Designing an antibody Fv against an XRE family transcriptional regulator

The binder covers a patch of helices and adjoining loops on an XRE family transcriptional regulator from Bacillales, where charged side chains surround a little nonpolar surface. All structures and binding effects described here come from computation, and none has been measured.

Target sequence: MRKIRNNLKSLLESKGWEQKKLSEVTGIREATISDMCRNINKMYSRQVLEKIADALEIDDINKIIEIENG

Starting design: VH: EVQLVESGPALVKPTQTLTLTCSFSGFSLSEKGVAISWIRQPPGKALEWLALIRPGVPADYITYSSSLKTRLTISKDTSKSQVVLTMTNMDPVDTATYYCARTVHDPSSDSRILDLWGRGTLVTVSS VL: QPVLTQPPSASGTPGQRVTISCSGSSSNIGKQAVSWYQQVPGTAPKLLIYGNNKRPSGVPDRFSGSKSATSASLAISGLQSEDEADYYCAALDSSRADATVFGGGTKLTVL

Computed backbone of the complex, before any changes:
Amino acid sequence: MRKIRNNLKSLLESKGWEQKKLSEVTGIREATISDMCRNINKMYSRQVLEKIADALEIDDINKIIEIENG
Amino acid sequence: EVQLVESGPALVKPTQTLTLTCSFSGFSLSEKGVAISWIRQPPGKALEWLALIRPGVPADYITYSSSLKTRLTISKDTSKSQVVLTMTNMDPVDTATYYCARTVHDPSSDSRILDLWGRGTLVTVSS
Amino acid sequence: QPVLTQPPSASGTPGQRVTISCSGSSSNIGKQAVSWYQQVPGTAPKLLIYGNNKRPSGVPDRFSGSKSATSASLAISGLQSEDEADYYCAALDSSRADATVFGGGTKLTVL
């Protein structure tokens, strides 16, 4: 079974951003960002993914969410 | 035709607040990857990056120089094609030529490039 | 104090090859592409090299750039008198929330 994971924690680390900064610039609740960084969300809204992509200037969705190769 | 022009006072007294305006034409901040930066250069000295702004929702994406963060405010007026920088508590050491520059994100190298500079405006801080 | 370290000066004679170094850290040059800016005295800087080694339109191919680990280098071959200028390296710095950091500049003299 293919599994989906997100890379938000590593993306923030590579840019030197704190979760609070992402929350402030996107309006996404800090709890949602924290849950994403721990990969415990079961769902991602289209708007959340779009706001993250815009804030981090990402054009390839596979940099944010990808299929995990076990 | 693509250009940026800095405007503001040539002379400022110590402790006053400096307000600089970058007026640009031939491009829009709504274009993908486009931002405006401010950079200064004291006479005979090196370039120093100050701040960057690009549009965002609900708020614009802003980064300040860490050493000057408490003194700087950057904002935009998209309808006027302008970006405004304010710097509080001016001191003679802040005497410099101030530039605004178009800053573009290059996704292939994941870098930010100052590809177009204004001519600069000299601000002298003196009593 | 500039975040990136450049030699304060460099010199060469017409026709020679000159290199200008730029030393950084794992948070900037080690992670991020380097750009170079040329500033002829009395003028605004202009973009010379981006993406470590790419030239914008209008920049002669005698200008080239490279990067290795946390250092970058600008090379100017076939040196000409109009190349006399200040040269600045720049990169984003992740330890500064992706702020741009500059080198201290290198004054190139053509002898």

Numbering is sequential along each chain. Binder residues are marked VH or VL, and unmarked residues belong to the target.

Initially, VH Arg54 and VH Arg112 form salt bridges with the target's Glu57, VH Lys32 with Asp59, and VH Asp110 with Lys15. In CDR-H2, VH Pro58 rests on Thr26 and Gly27, and VH Tyr61 on Val25, Asp54 and Ala55. Each candidate is built from and compared with the current lead, beginning with this design.

1. Problem: Classify VH p.Ala59Lys, in CDR-H2, as affinity-enhancing, affinity-reducing or neutral in prediction. Solution: Predicted neutral. Like alanine, the lysine only grazes Val25, and its charge finds no partner. The starting design remains the lead.

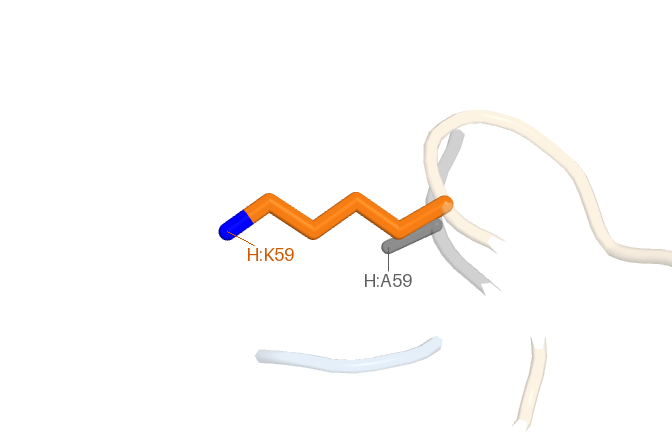
VH p.Ala59Lys has no target residue close enough to draw; close-ups show old side chains in gray, new ones in orange and target residues in blue. Dashes in these pictures mark polar contacts in a single prediction; the text counts only contacts that most of the models share.

2. Problem: If VH p.Gly56Leu went into CDR-H2, would the modelled complex be more or less stable? Solution: More stable in the model. Glycine makes no lasting contact, whereas leucine lies against Val25, Asp54 and Ala55, probably burying nonpolar surface. VH Tyr61 shifts from Val25 and Asp54 toward Trp17 and Lys21, and the VH Val57 backbone hydrogen-bonds to Lys51. This becomes the current lead.

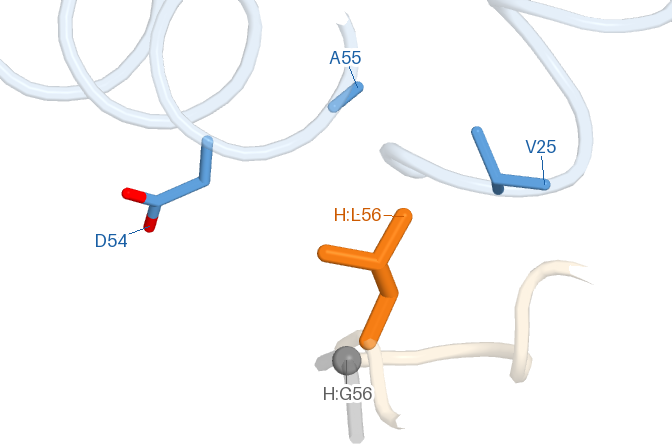
VH p.Gly56Leu with target Val25, Asp54 and Ala55.

3. Problem: Would VH p.Pro58Ser and p.Asp60Trp, with VL p.Ala97Arg in CDR-L3, be a gain or a loss for predicted binding? Solution: A predicted loss. None of the new residues holds a steady contact. The proline's packing on Thr26 and Gly27 disappears, and VH Leu56 leaves Ala55. Lost packing may explain the result, though no substitution is isolated. The lead stands.

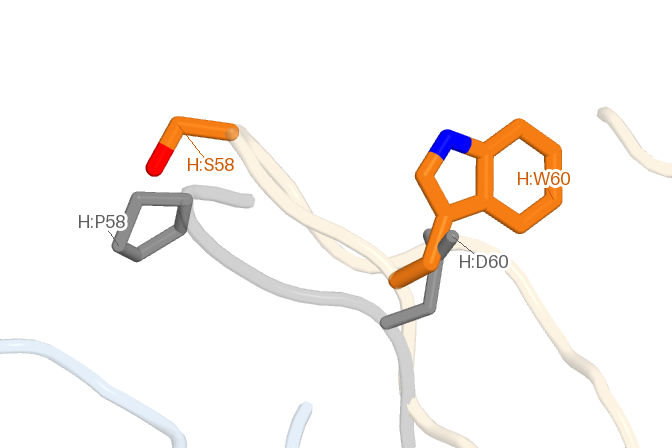
VH p.Pro58Ser and p.Asp60Trp, with the old binder overlaid on the new pose and no target residue near enough to draw.

4. Problem: How would you classify the predicted affinity effect of VH p.Gly33Asn, in CDR-H1, with VH p.Leu56Ile? Solution: Strongly affinity-reducing in prediction. No reliable binding arrangement emerges, so contacts cannot explain it. Asparagine might crowd the spot beside Glu57, or isoleucine's branch near the backbone might fit Val25 and Ala55 poorly. Neither is kept.

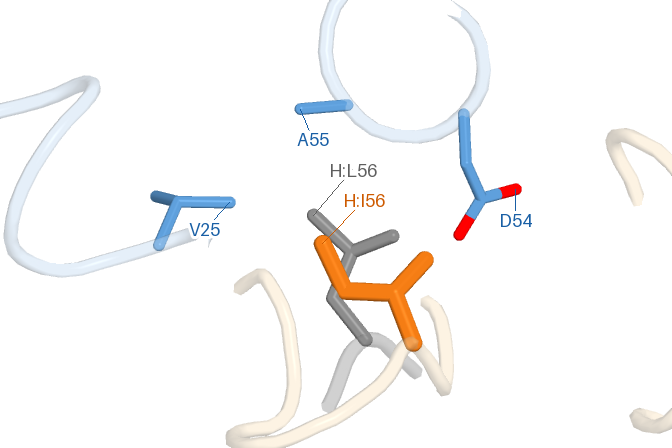
VH p.Leu56Ile with target Val25, Asp54 and Ala55.

5. Problem: With VH p.Arg54His and p.Val57Gln in CDR-H2 and p.His105Tyr in CDR-H3, is the modelled complex more or less stable? Solution: Much less stable, as modelled. The binder's placement becomes uncertain. In the lead, VH Arg54 pairs with Glu57 and hydrogen-bonds to the Asp54 and Ala55 backbone, while VH His105 leans on Glu57. A shorter, mostly uncharged histidine probably cannot replace that arginine, but the other substitutions may contribute. All are discarded.

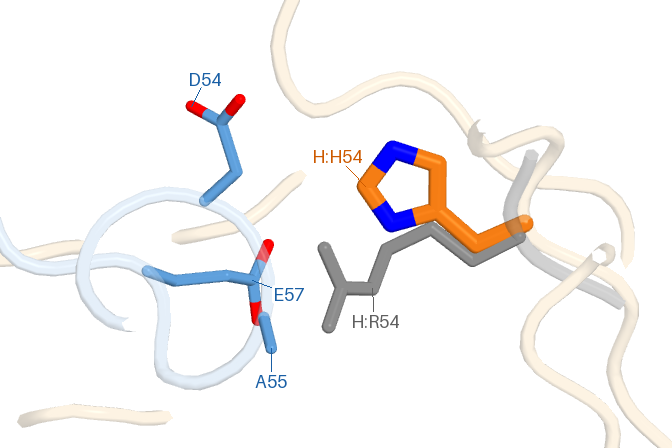
VH p.Arg54His, overlaid on the earlier design's pose, with target Asp54, Ala55 and Glu57.

6. Problem: Is VH p.Pro58Phe with VL p.Ser94Leu, in CDR-L3, an expected gain or loss for binding? Solution: Neither is expected. Phenylalanine keeps the proline's contacts and adds Val25, and leucine settles against Lys15. The lost hydrogen bonds from VH Val57 to Lys51 and VL Lys31 to Ser14 may offset this packing. The lead is unchanged.

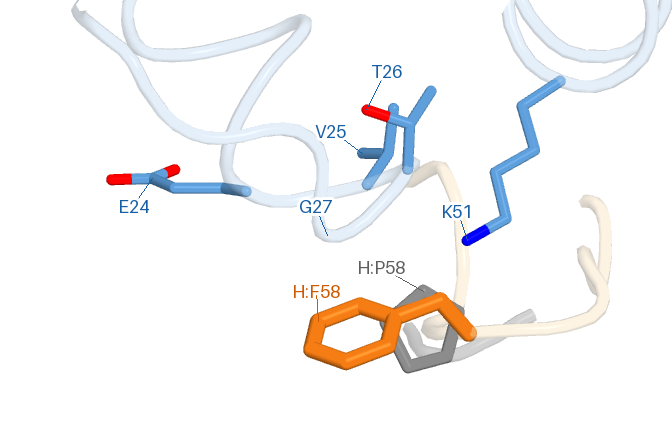
VH p.Pro58Phe with target Glu24, Val25, Thr26, Gly27 and Lys51.

7. Problem: Classify the variant combining VH p.Leu56Arg, p.Pro58Gln and p.Tyr61Ser by predicted affinity. Solution: Strongly affinity-reducing in prediction. The model cannot place this candidate with confidence. Polar side chains replace the residues that cover Val25, Thr26 and Trp17, plausibly stripping too much packing at once. The lead stays.

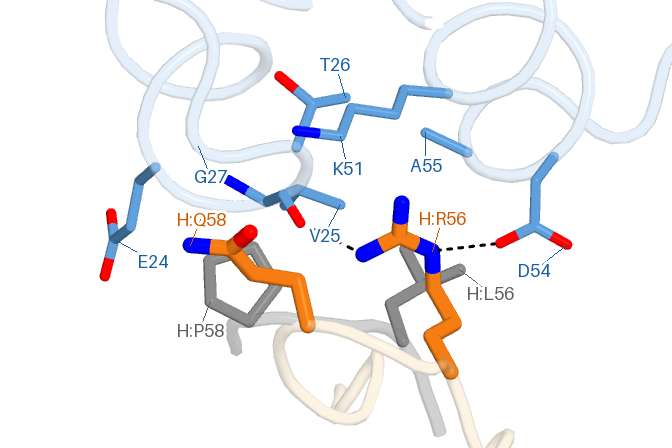
VH p.Leu56Arg and p.Pro58Gln with target Glu24 through Gly27, Lys51, Asp54 and Ala55.

8. Problem: Would VH p.Leu56His, with VL p.Lys31Arg in CDR-L1 and p.Asp93Glu in CDR-L3, raise or lower computed stability? Solution: Computed stability falls. Histidine touches Val25 and Ala55 and hydrogen-bonds to the Val25 backbone, but both it and VH Arg54 lose hold of Asp54. VL Arg31 lacks the lysine's bond to Ser14, and VL position 93 stays out of steady contact. Leucine may suit this site better, though the cause is not isolated. Nothing carries forward.

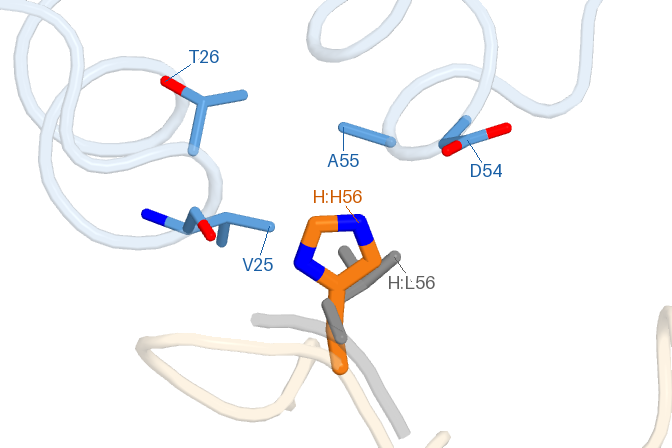
VH p.Leu56His with target Val25, Thr26, Asp54 and Ala55.

9. Problem: Are VH p.Arg112Lys in CDR-H3 and VL p.Arg96Gln in CDR-L3 a gain or a loss for predicted binding? Solution: A predicted gain. Lysine preserves the Glu57 salt bridge, and glutamine brushes Gly16 where arginine had no stable partner. VL Ala97 now packs against Trp17 and forms a backbone hydrogen bond with Gly16, and VH Tyr61 regains Val25, although the bonds to Lys51 and Ser14 go. Better seating of CDR-L3 may be responsible. The pair enters the current lead.

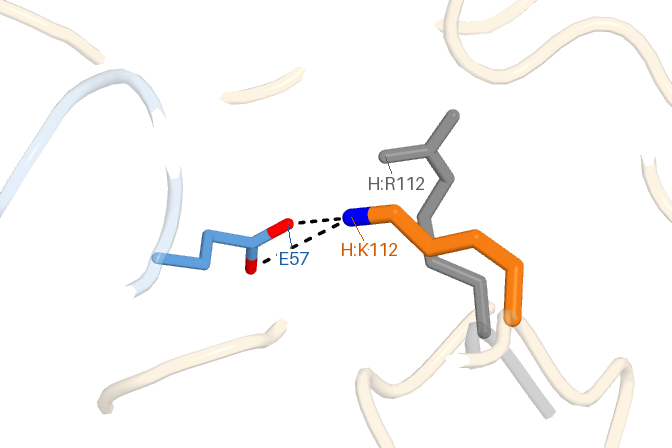
VH p.Arg112Lys with target Glu57.

10. Problem: Classify VH p.Tyr61Phe by its predicted effect on affinity. Solution: Predicted affinity-enhancing. Both rings lie against Trp17, Lys21 and Val25, so the contacts do not explain the difference. Removing a hydroxyl with no target partner might make the ring easier to bury. This is the new lead.

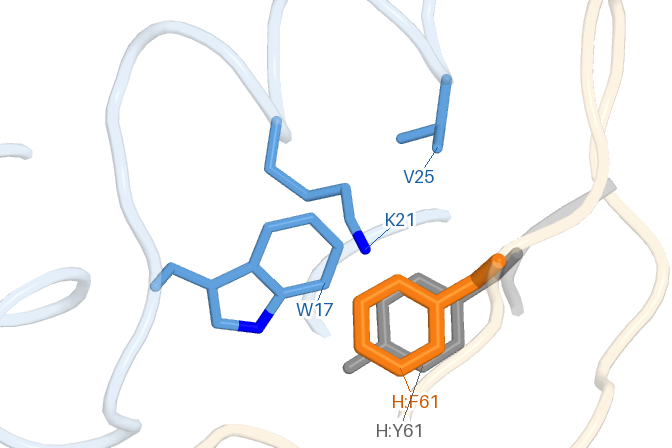
VH p.Tyr61Phe with target Trp17, Lys21 and Val25.

11. Problem: If VH p.Gly33Arg and p.Phe61Trp went in, would the modelled complex be more or less stable? Solution: Less stable in the model. Arginine adds a salt bridge with Asp59 and a hydrogen bond to the Glu57 backbone, and tryptophan keeps the phenylalanine's partners. However, VL Ser94 and VL Ala97 release Gly16, and the latter also leaves Trp17. The added bulk may displace CDR-L3. The lead holds.

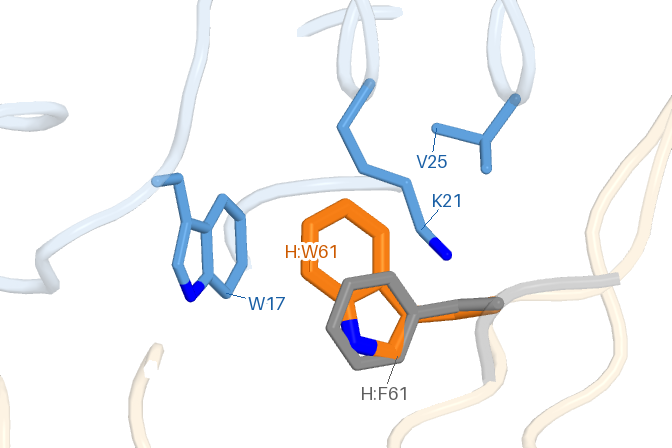
VH p.Phe61Trp with target Trp17, Lys21 and Val25.

12. Problem: Would VH p.Phe61Ile be a gain or a loss for computed binding? Solution: A computed loss. Isoleucine retains Trp17 and Val25 but trades Lys21 for Ala55. VL Asp98 engages Lys15, while the VH Asp110 salt bridge to Lys15 and the CDR-L3 bonds to Gly16 break. Hydrophobicity alone seems insufficient here. Phenylalanine stays.

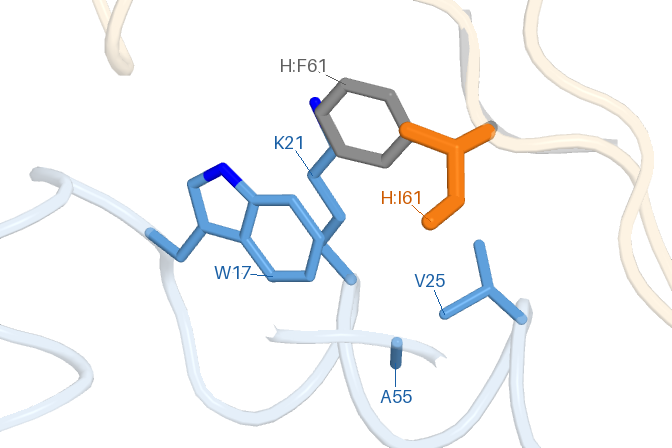
VH p.Phe61Ile with target Trp17, Lys21, Val25 and Ala55.

13. Problem: Is VL p.Ser94Gly predicted to be affinity-enhancing, affinity-reducing or neutral? Solution: Predicted neutral. The serine's backbone bond to Gly16 gives way to glancing contacts from Glu13 through Gly16, and VH Phe61 slips off Val25. That bond appears dispensable by itself. The lead keeps serine.

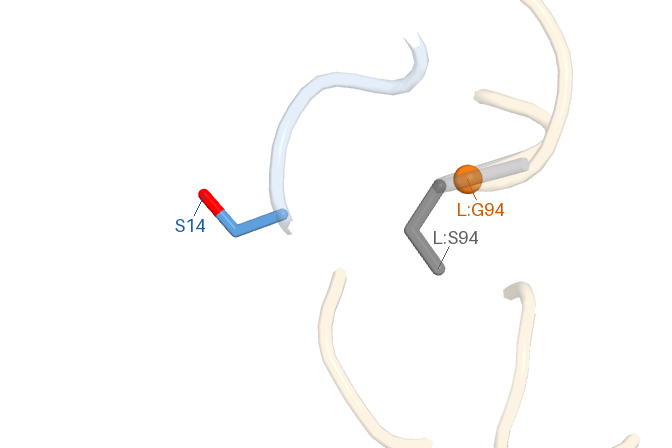
VL p.Ser94Gly with target Ser14.

14. Problem: Would VH p.Pro58Glu with p.Phe61Trp make the predicted complex more or less stable? Solution: Predicted to be far less stable. Glutamate keeps the proline's contacts and adds packing and a backbone bond with Val25, which tryptophan leaves. The VH Ile62 backbone loses its bond to Lys21, and CDR-L3 again releases Gly16. An unpaired charge and an oversized ring could both contribute. Neither is adopted.

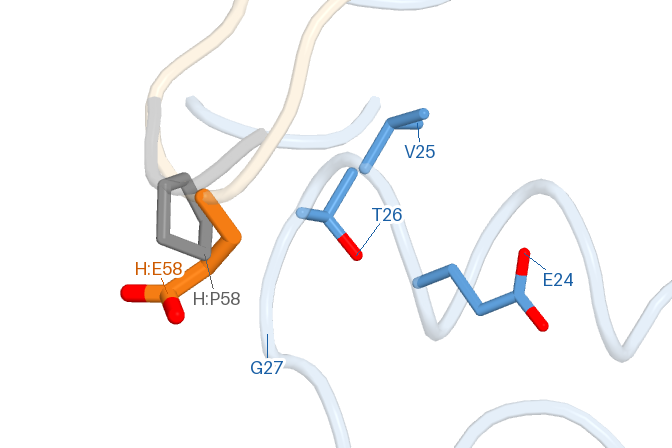
VH p.Pro58Glu with target Glu24, Val25, Thr26 and Gly27.

15. Problem: Are VH p.Ala59Lys and p.Phe61Ser, with VL p.Asp93Glu, a gain or a loss for expected binding? Solution: An expected gain. Lysine now packs on Glu24 and forms a salt bridge with it. Serine gives up the ring's packing but hydrogen-bonds to Lys21, as does framework residue VH Thr63. VL position 93 still has no steady contact. Since the lysine alone was neutral in candidate 1, its value may depend on the surrounding substitutions. All three join the lead.

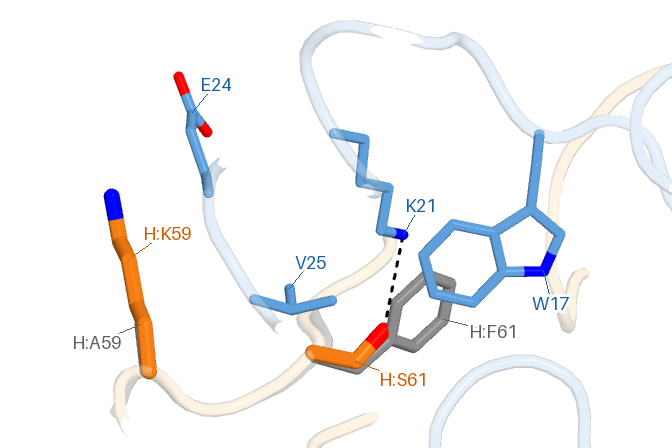
VH p.Phe61Ser and p.Ala59Lys with target Trp17, Lys21, Glu24 and Val25.

Candidate 15 is the best design overall, with predicted binding far better than at the start. It carries VH p.Gly56Leu, p.Ala59Lys, p.Tyr61Ser and p.Arg112Lys, and VL p.Asp93Glu and p.Arg96Gln. Its interface is modelled with confidence, although VL Asp98 sits near the like-charged Glu57.

Final design: VH: EVQLVESGPALVKPTQTLTLTCSFSGFSLSEKGVAISWIRQPPGKALEWLALIRPLVPKDSITYSSSLKTRLTISKDTSKSQVVLTMTNMDPVDTATYYCARTVHDPSSDSKILDLWGRGTLVTVSS VL: QPVLTQPPSASGTPGQRVTISCSGSSSNIGKQAVSWYQQVPGTAPKLLIYGNNKRPSGVPDRFSGSKSATSASLAISGLQSEDEADYYCAALESSQADATVFGGGTKLTVL

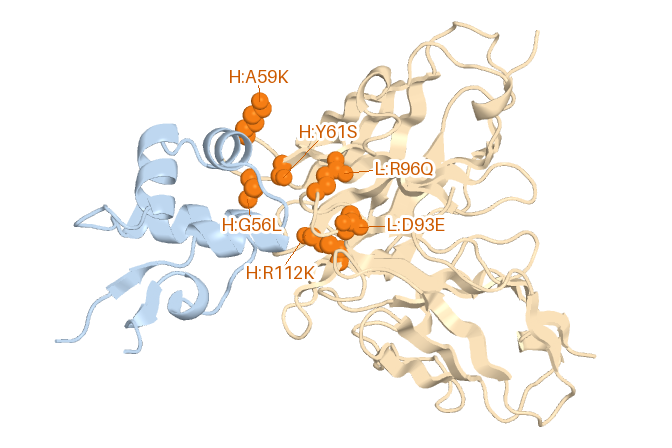
The whole final complex, with the target pale blue, the binder pale orange and side chains that differ from the start as orange spheres.

For this target, the predictions favor leucine at VH 56 against Val25 and Ala55, and proline or possibly phenylalanine at VH 58 over Thr26 and Gly27. Around that packing they favor complementary charges: VH Arg54 and VH Lys112 at Glu57, VH Lys32 at Asp59, VH Lys59 at Glu24, and VH Asp110 at Lys15. VH 61 can offer phenylalanine to Trp17, Lys21 and Val25 or, alongside VH Lys59, a serine hydrogen bond to Lys21. CDR-L3 appears best kept close to Gly16 and Trp17.

The predictions disfavor isoleucine at VH 61. On the weaker evidence of combined substitutions, they also discourage tryptophan there, polar residues at VH 56 or 58, larger residues at VH 33, and replacing VH Arg54.